Biochemist: Let's begin with the surface the antibody covers. The target is FadM, a long-chain acyl-CoA thioesterase from a Bacteroidales bacterium, and the binder is an Fv, one heavy-chain and one light-chain variable domain. What kind of patch is it? Here are the sequences we start from.

Target, FadM: MPIQIRFSDLDALNHVNNSYHSQYFDVGRINYFEAVMGSKVDWSKIMVVIVHIEIDFLEPIIQGDKINVETKIISFGNKSMKMLQRLVDSQTGNIKSICQTVLSGYNHSNNSSMVIPEEFKSIFLEFEKD

Starting antibody, VH then VL: VH: QVQLQQSDAELVKPGASVKISCKASGYDFSKSDMHWAKQKPEQGLEWIGYINVSNGNTKYNEKFKGKATLTADKSSSTAYMQLNSLTSEDSAVYFCKRNQFEHWGQGTTLTVSS VL: DIQMTQSPASLSVSVGETVTITCRASENVSNRLAWYQQKQGKSPQLLVYARNILEDGVPSRFSGSGSGTQYSLKINSLQSEDFGSYYCQHFRNKRQTFGGGTRLEIK

Here is the predicted structure of the unmutated complex.
């Protein structure tokens, strides 16, 4: 998924401020869930919630870079999913930053963790085969 | 698809020079750095240096200063490494590699023998 | 240049065992570390990048860990196809030096 780098995203050194890397990852995550689910996602009812985000900044993004955000699920536990995202320069193939996210099964009725149903996991597993 | 295609194996005499090529495809060669590494038989990998293809600037491992010269030709998308004053210690496989951690050339075997 | 010290230099193990290879950097590399497997006569192949991200197609029995100056590659339940040489490399900056390597031999 291509990312639009805006002039306002740049600092005085013509680099994208690191805080905007997180926003690019957010856009990629929303897009990924919509692609997997085949429709817009109601985030107030979805059975997972983000519980951990870890971002590694490898190279600066500068004005003129053509950046794609890549997103996939890399593993499942009983109550968790691990997501890998990358900001990649589509011209050079260089990775600018990496985001590792843990999502936990979440019961909105009682605000507690829950086991992720196997049918929910299978949707992502089938999508990743493609 | 990124590919790095290196020149064929070389058999040369001591004291000679050799120029190994690395032709890049599948990415913007002019905006990326090219690295080179040496591997003697049954030994580890040694980083030789890199060339910034966009501006021609080079940096070398101190061990290889005066031995290796890195150049690039943007128009042919080809990086070169010249090795001078060859001795038997220069017999090795030489790899080109993009910046970061992928992709690698297939390697070029250099044999220096009298 | 950042010096990369890899250990052990060689290791002889049986199929099914668990192996840990370590890599120490002379200064903080901030997780910018890759692990390669190299079969005889072949180019190095990426196993792990950014200290713990598994390259596509690499079996899940491989894992990377560490931070700062100390990093590890772990192989659970070793398979016969895992023999060969293993190298770490930093990419903290453009002077991307390698560890000395580990030759993994199957008993």
């Amino acid at each position: 998924m291509p990312i639009q780098i805006r002039f306002s995203d740049l600092d005085a050194l013509n680099h994208v401020n690191n805080s905007y890397h997180s926003q690019y990852f957010d856009v990629g995550r929303i897009n990924y869930f919509e692609a997997v689910m085949g429709s817009k996602v109601d985030w107030s009812k979805i059975m997972v919630v983000i519980v951990h985000i870890e971002i590694d900044f490898l190279e600066p993004i500068i004005q003129g870079d053509k950046i794609n955000v890549e997103t996939k699920i890399i593993s499942f536990g009983n109550k968790s999913m691990k997501m890998l995202q990358r900001l990649v320069d589509s011209q050079t193939g260089n990775i600018k930053s990496i985001c590792q996210t843990v999502l936990s099964g979440y019961n909105h009725s009682n605000n507690s963790s829950m086991v992720i149903p196997e049918e929910f996991k299978s949707i992502f597993l089938e999508f990743e085969k493609d | 698809q990124v590919q790095l295609q290196q020149s064929d194996a070389e058999l040369v005499k001591p004291g000679a020079s050799v120029k190994i090529s690395c032709k890049a495809s599948g990415y913007d060669f002019s905006k990326s750095d090219m690295h080179w590494a040496k591997q003697k038989p049954e030994q580890g990998l040694e980083w030789i240096g890199y060339i910034n293809v966009s501006n021609g600037n080079t940096k070398y491992n101190e061990k290889f200063k005066g031995k290796a010269t890195l150049t690039a030709d943007k128009s042919s998308s080809t990086a070169y490494m010249q090795l001078n004053s060859l001795t038997s210690e220069d017999s090795a496989v030489y790899f080109c590699k993009r910046n970061q951690f992928e992709h690698w050339g297939q390697g070029t075997t250099l044999t220096v023998s009298s | 240049d950042i010096q990369m010290t890899q250990s052990p230099a060689s290791l002889s193990v049986s199929v099914g065992e668990t192996v840990t290879i370590t890599c120490r950097a002379s200064e903080n590399v901030s997780n910018r570390l890759a692990w390669y497997q190299q079969k005889q006569g072949k180019s190095p192949q990426l196993l792990v990048y950014a200290r713990n991200i598994l390259e596509d197609g690499v079996p899940s029995r491989f894992s990377g860990s560490g931070s700062g100056t100390q990093y590890s590659l772990k192989i659970n339940s070793l398979q016969s196809e895992d023999f060969g040489s293993y190298y770490c490399q930093h990419f903290r900056n453009k002077r991307q030096t390698f560890g000395g390597g580990t030759r993994l031999e199957i008993k």

Structural biologist: It is a mixed patch, part strand and part loop. The strands offer acidic E54 and D56, basic K72 and R86, polar Q100, and greasy F57, L84 and I98. The loops add L58 and E59, then a run from Q91 through T92, G93 and N94 to I95. The light chain lies mostly over the strands, and the heavy chain mostly over the Q91 to I95 loop. Residues are counted straight along each chain, not by an antibody numbering scheme. The structures are computed models, and every change in binding is likewise a prediction, not a measurement.

Biochemist: Each edit is compared with the baseline, the best design so far. The first is heavy-chain F101L, in CDR-H3. What does it do?

Structural biologist: Predicted affinity decreases sharply, so the starting design remains the baseline. F101 packs against target I95. With leucine there, the model finds no placement it can trust, so no new contacts can be read. Leucine is greasy too, but it is smaller and has no aromatic ring, and that loss is probably what hurts.

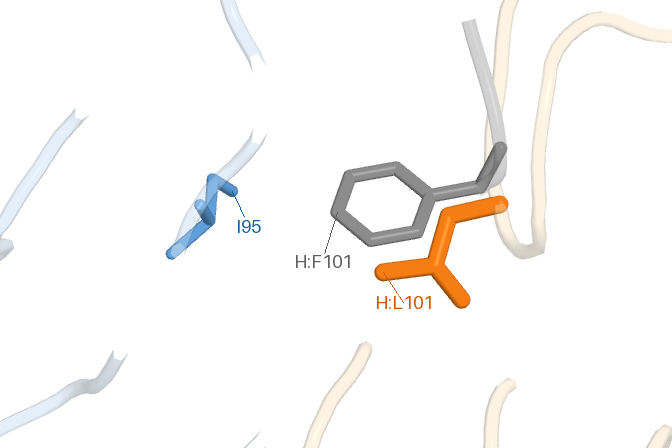
Close-up of heavy-chain F101L beside target residue I95, with the old side chain in gray, the new one in orange and the target in blue. These views use one predicted model apiece and draw its polar contacts as dashes; a bond that most other predictions lack is treated as absent in the text.

Biochemist: Next is light-chain R32K, in CDR-L1. Both side chains are positively charged.

Structural biologist: The modelled interface improves, and R32K joins the baseline. R32 hydrogen-bonds to the backbone of target F57 and packs on L58. K32 keeps only the L58 packing in this model, while heavy-chain K31 newly packs on target T92. Lysine preserves the positive charge near an acidic stretch of the target, which may be why the swap is tolerated. The contacts don't really show why it is better.

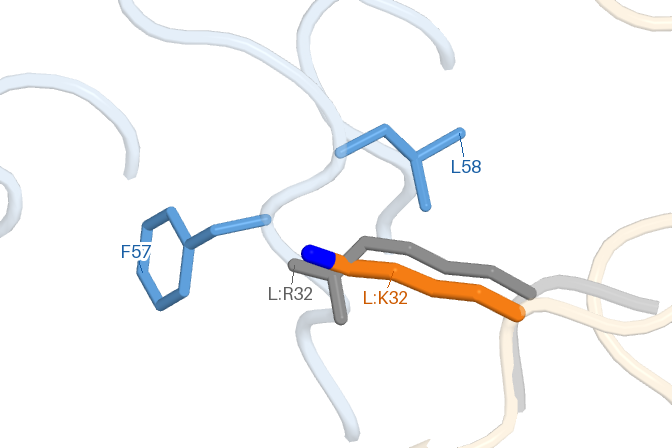
Close-up of light-chain R32K with target residues F57 and L58.

Biochemist: Now a light-chain framework position that faces the target, with the edit Y49K.

Structural biologist: It comes out far behind in the prediction, and the baseline stays. Y49 hydrogen-bonds to target R86 and packs on I95 and I98. The lysine variant has no reliable modelled pose. A likely problem is charge, since lysine would put a second positive group near R86 and give up the aromatic ring.

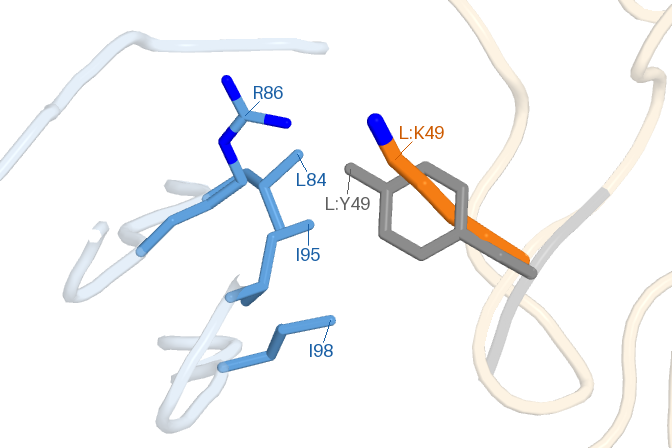
Close-up of light-chain Y49K with target residues L84, R86, I95 and I98.

Biochemist: At the same position, Y49N is polar but uncharged.

Structural biologist: The predicted effect is strongly negative, and the baseline is unchanged. The same three contacts, to target R86, I95 and I98, are at stake, and again the model can't place the variant with confidence. Asparagine can hydrogen-bond, but it is probably too small and too polar to cover the two isoleucines as tyrosine does.

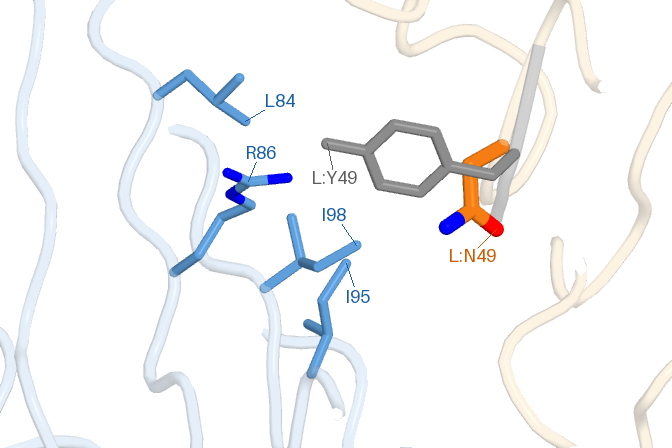
Close-up of light-chain Y49N with target residues L84, R86, I95 and I98.

Biochemist: And Y49F, which keeps the ring and drops only the hydroxyl?

Structural biologist: Predicted affinity falls steeply here as well, so Y49 stays in the baseline. Phenylalanine could still pack on target I95 and I98, but it cannot make the side-chain hydrogen bond to R86. The model gives no dependable pose, so the inference is modest: the ring alone does not seem to be enough, and the hydroxyl appears to matter.

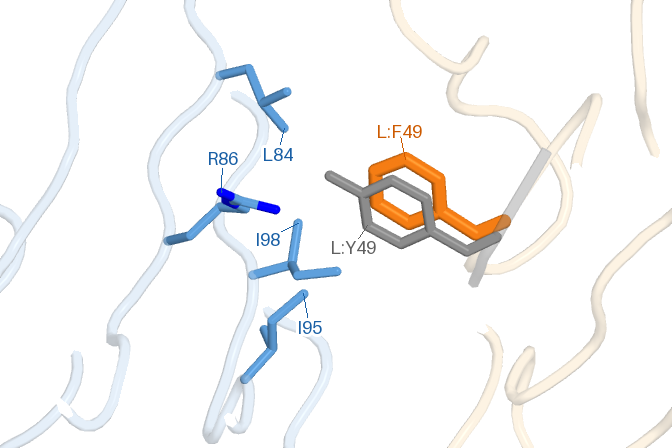
Close-up of light-chain Y49F with target residues L84, R86, I95 and I98.

Biochemist: This round combines four edits: heavy-chain Y27N and S32L in CDR-H1, heavy-chain Q100Y in CDR-H3, and light-chain A50V in CDR-L2.

Structural biologist: Together they come out far behind in the prediction, and none is carried forward. In the baseline, Y27 packs on target T92, while S32 and A50 make only marginal contact with N94 and I98. Q100 does the most: it hydrogen-bonds to E59 and to the backbone of I95, and packs on E59, N94 and I95. The combined variant has no trustworthy pose. Disturbing Q100 could plausibly be costly, but with four edits at once the blame can't be assigned.

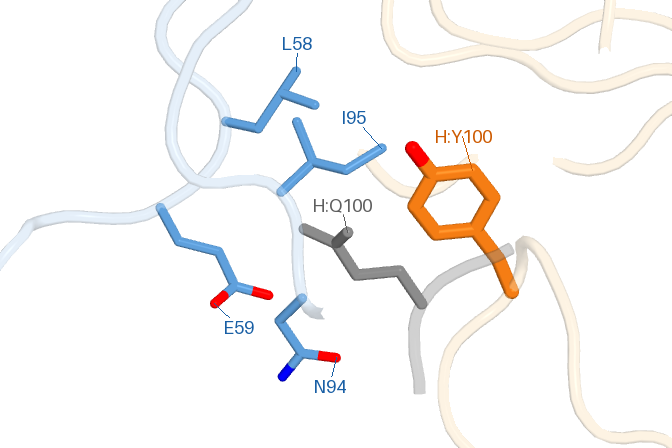
Close-up of heavy-chain Q100Y, laid onto the earlier design's pose, with target residues L58, E59, N94 and I95.

Biochemist: Back to heavy-chain position 101, this time with F101Y.

Structural biologist: The modelled interface deteriorates badly, and F101 stays. In the current baseline F101 packs on both target L58 and I95. Y101 keeps I95 but loses L58, and heavy-chain K31 loses its packing on T92. Tyrosine has the ring that leucine lacked, so the added polar hydroxyl is the likely misfit beside these greasy residues.

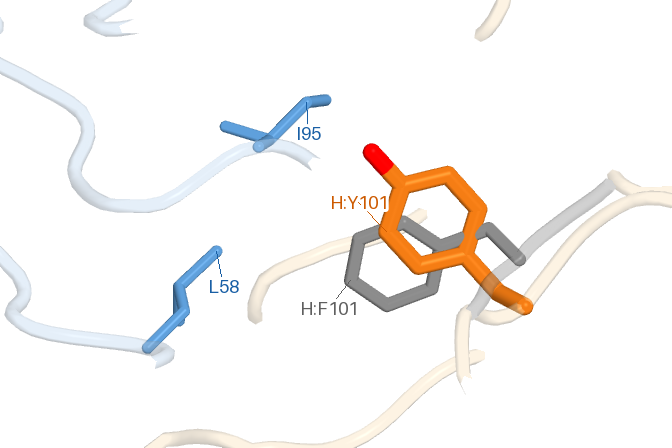
Close-up of heavy-chain F101Y with target residues L58 and I95.

Biochemist: Two residues earlier in CDR-H3 is heavy-chain N99Q, which lengthens the side chain by one carbon.

Structural biologist: Predicted affinity is essentially unchanged, so the baseline keeps N99. N99 hydrogen-bonds to target E59. Q99 does the same and also packs on N94. Both side chains end in the same amide group, which probably explains the near tie, and the extra packing earns no visible benefit.

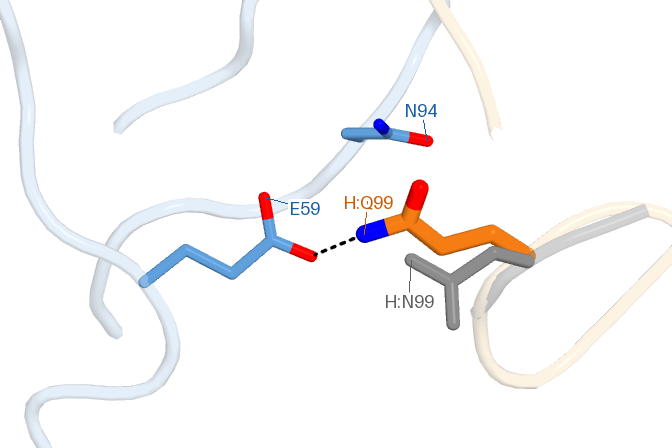
Close-up of heavy-chain N99Q with target residues E59 and N94.

Biochemist: In CDR-H1, heavy-chain D28A removes a negative charge.

Structural biologist: It comes out ahead in the prediction, and A28 enters the baseline. Position 28 makes a backbone-to-backbone hydrogen bond with target Q91 and packs on it, and both contacts survive the edit. That suggests the aspartate side chain was not needed. Why its removal helps is less clear, because the only other change listed is a loss, K31's packing on T92.

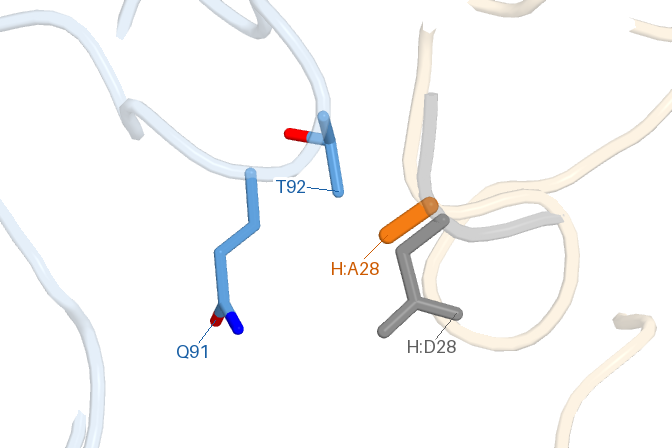
Close-up of heavy-chain D28A with target residues Q91 and T92.

Biochemist: Four edits again: heavy-chain A28P in CDR-H1 and R98T in CDR-H3, with light-chain K32D in CDR-L1 and R51L in CDR-L2.

Structural biologist: The predicted effect is strongly negative, and the baseline holds. A28 has its backbone bond to target Q91, and R98 hydrogen-bonds to the backbone of T92. K32 now hydrogen-bonds to the backbone of F57 and packs on L58, while R51 forms salt bridges with E54 and D56. No confident model replaces these contacts. The set removes three positive charges and adds a negative one close to acidic target residues, which is probably unfavorable, though the share of each edit is unknown.

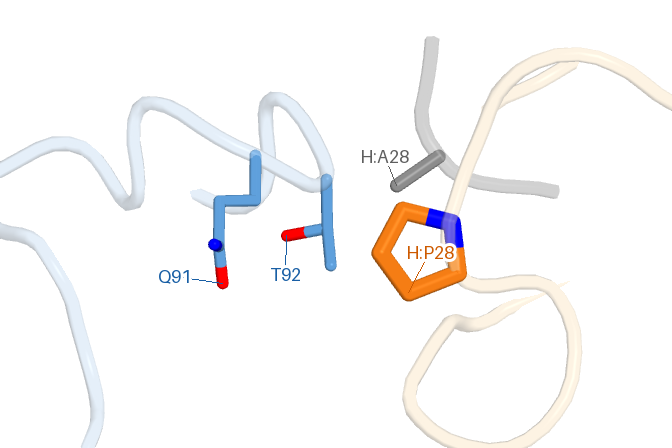
Close-up of heavy-chain A28P with target residues Q91 and T92.

Biochemist: Light-chain K32I tests position 32 alone, with a greasy side chain in place of the charged one.

Structural biologist: Predicted affinity drops heavily, and K32 stays. Its hydrogen bond to the backbone of target F57 and its packing on L58 give way to a marginal touch on F57. On the heavy chain, K31 loses a hydrogen bond to Q91 and N99 loses the one to E59. Isoleucine has neither charge nor a hydrogen-bonding group, so a greasy neighbor like L58 is apparently not reason enough to put a greasy residue here.

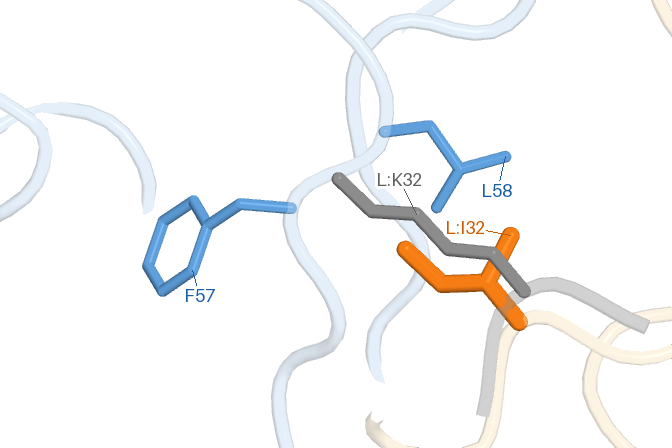
Close-up of light-chain K32I with target residues F57 and L58.

Biochemist: Heavy-chain Q100F, in CDR-H3, is also a single edit.

Structural biologist: It falls far behind in the prediction, so Q100 remains. Q100's hydrogen bonds to target E59 and to the backbone of I95 disappear, and F100 packs on L58 and E59 instead. K31 shifts its packing from Q91 to T92, light-chain N31 loses its hydrogen bond to D56, and light-chain Y49 loses its packing on I95. Phenylalanine's side chain cannot form glutamine's hydrogen bonds, and the added packing does not seem to compensate.

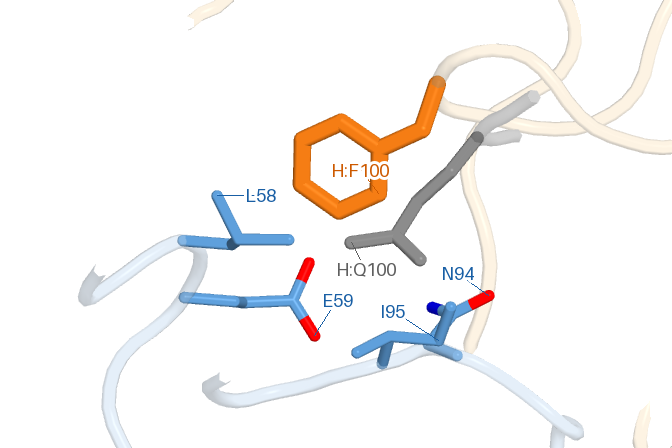
Close-up of heavy-chain Q100F with target residues L58, E59, N94 and I95.

Biochemist: Now four light-chain edits: S30D in CDR-L1, I53V in CDR-L2, and F91L and Q96W in CDR-L3.

Structural biologist: Together they improve the modelled interface, and all four join the baseline. Only position 53 has steady target contact: I53 packs on L84, I98 and Q100, and V53 keeps L84 and I98. Positions 30, 91 and 96 have none before or after. Heavy-chain N99 also loses its hydrogen bond to E59. The contacts therefore don't explain the gain, and it can't be credited to any one of the four.

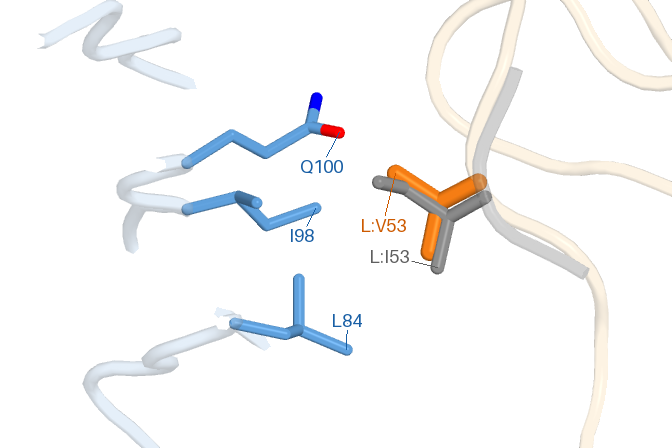
Close-up of light-chain I53V with target residues L84, I98 and Q100.

Biochemist: Heavy-chain K31T, in CDR-H1, is next.

Structural biologist: The predicted effect is strongly negative, and K31 stays. K31 packs on target Q91 in the baseline, and the threonine variant has no pose worth reading. Threonine is shorter and uncharged, so it probably can't reach across the loop as lysine does.

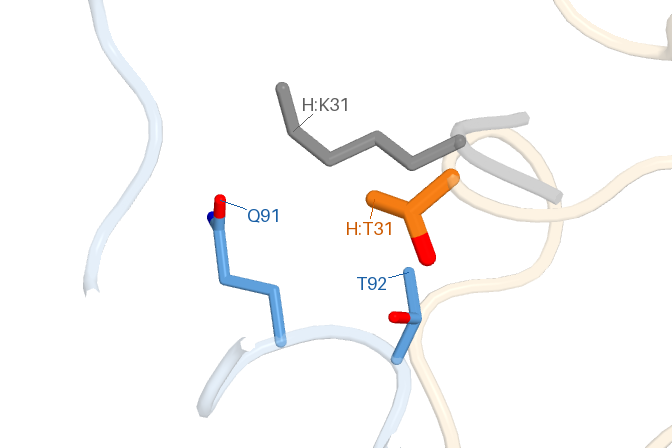
Close-up of heavy-chain K31T, laid onto the earlier design's pose, with target residues Q91 and T92.

Biochemist: And this set: heavy-chain Y27S in CDR-H1, heavy-chain N99L and Q100T in CDR-H3, and light-chain K32D in CDR-L1?

Structural biologist: Predicted affinity decreases greatly, and the baseline survives. Y27 packs on target T92, N99 only grazes E59 and N94, and K32 packs on L58. Q100 again hydrogen-bonds to E59 and the backbone of I95, with packing on N94 and I95. The variant can't be placed confidently. Three of the four replacements are smaller than what they replace, so lost reach is a plausible factor, but the edits can't be separated.

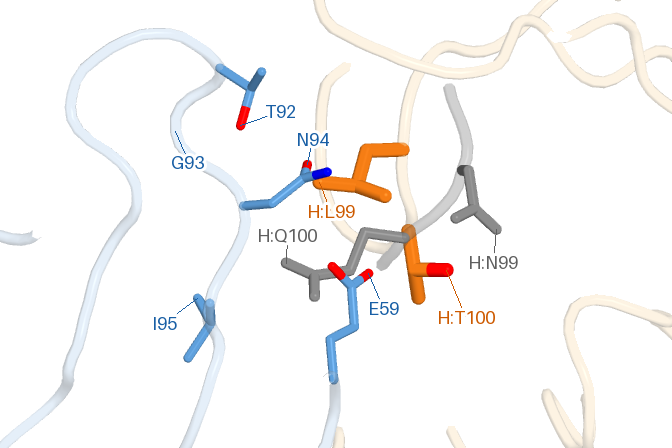
Close-up of heavy-chain N99L and Q100T, laid onto the earlier design's pose, with target residues E59, T92, G93, N94 and I95.

Biochemist: Which design is best overall, then?

Structural biologist: The baseline after the S30D, I53V, F91L and Q96W set. It also carries light-chain R32K and heavy-chain D28A, and its predicted affinity is far better than the starting design's. Confidence in its modelled interface is only moderate.

Final antibody, VH then VL: VH: QVQLQQSDAELVKPGASVKISCKASGYAFSKSDMHWAKQKPEQGLEWIGYINVSNGNTKYNEKFKGKATLTADKSSSTAYMQLNSLTSEDSAVYFCKRNQFEHWGQGTTLTVSS VL: DIQMTQSPASLSVSVGETVTITCRASENVDNKLAWYQQKQGKSPQLLVYARNVLEDGVPSRFSGSGSGTQYSLKINSLQSEDFGSYYCQHLRNKRWTFGGGTRLEIK

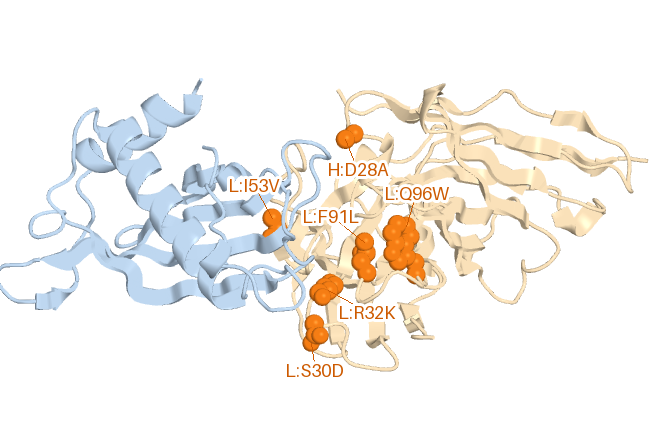
The whole final complex, with the target in pale blue, the binder in pale orange, and the side chains that differ from the start as orange spheres.

Biochemist: So what does this target want from a binder?

Structural biologist: The predictions favor an aromatic anchor on each chain. Heavy-chain 101 wants phenylalanine against target L58 and I95, since leucine and tyrosine both fare much worse. Light-chain 49 wants tyrosine, with a ring for I95 and I98 and a hydroxyl for R86. Lysine, asparagine and phenylalanine all fall far short there.

Biochemist: And the polar and charged positions?

Structural biologist: Keep glutamine at heavy-chain 100, where it bonds to E59 and the I95 backbone. Phenylalanine alone is much worse, while tyrosine and threonine were tried only within losing sets. Keep lysine at heavy-chain 31, by Q91. Light-chain 32 favors a positive charge, with lysine ahead of arginine and isoleucine far behind. Aspartate there appears only in losing sets, so it is suspect, not proven bad. At heavy-chain 99, asparagine and glutamine look interchangeable.

Biochemist: Where is there less certainty?

Structural biologist: Heavy-chain 28 holds Q91 through its backbone, and a small alanine beats aspartate. Proline is untested alone. Light-chain R51, facing E54, and heavy-chain R98, at T92 and N94, look sensible to keep, but they changed only in one losing set. Valine at light-chain 53 is acceptable within a winning set, with its own effect unknown. Light-chain N31, N52 and D56 contact target D56, Q100 and K72, but were never varied. Overall, the predictions advise against trading hydrogen-bonding or positively charged side chains for greasy ones at this interface, even where a greasy target residue is close by.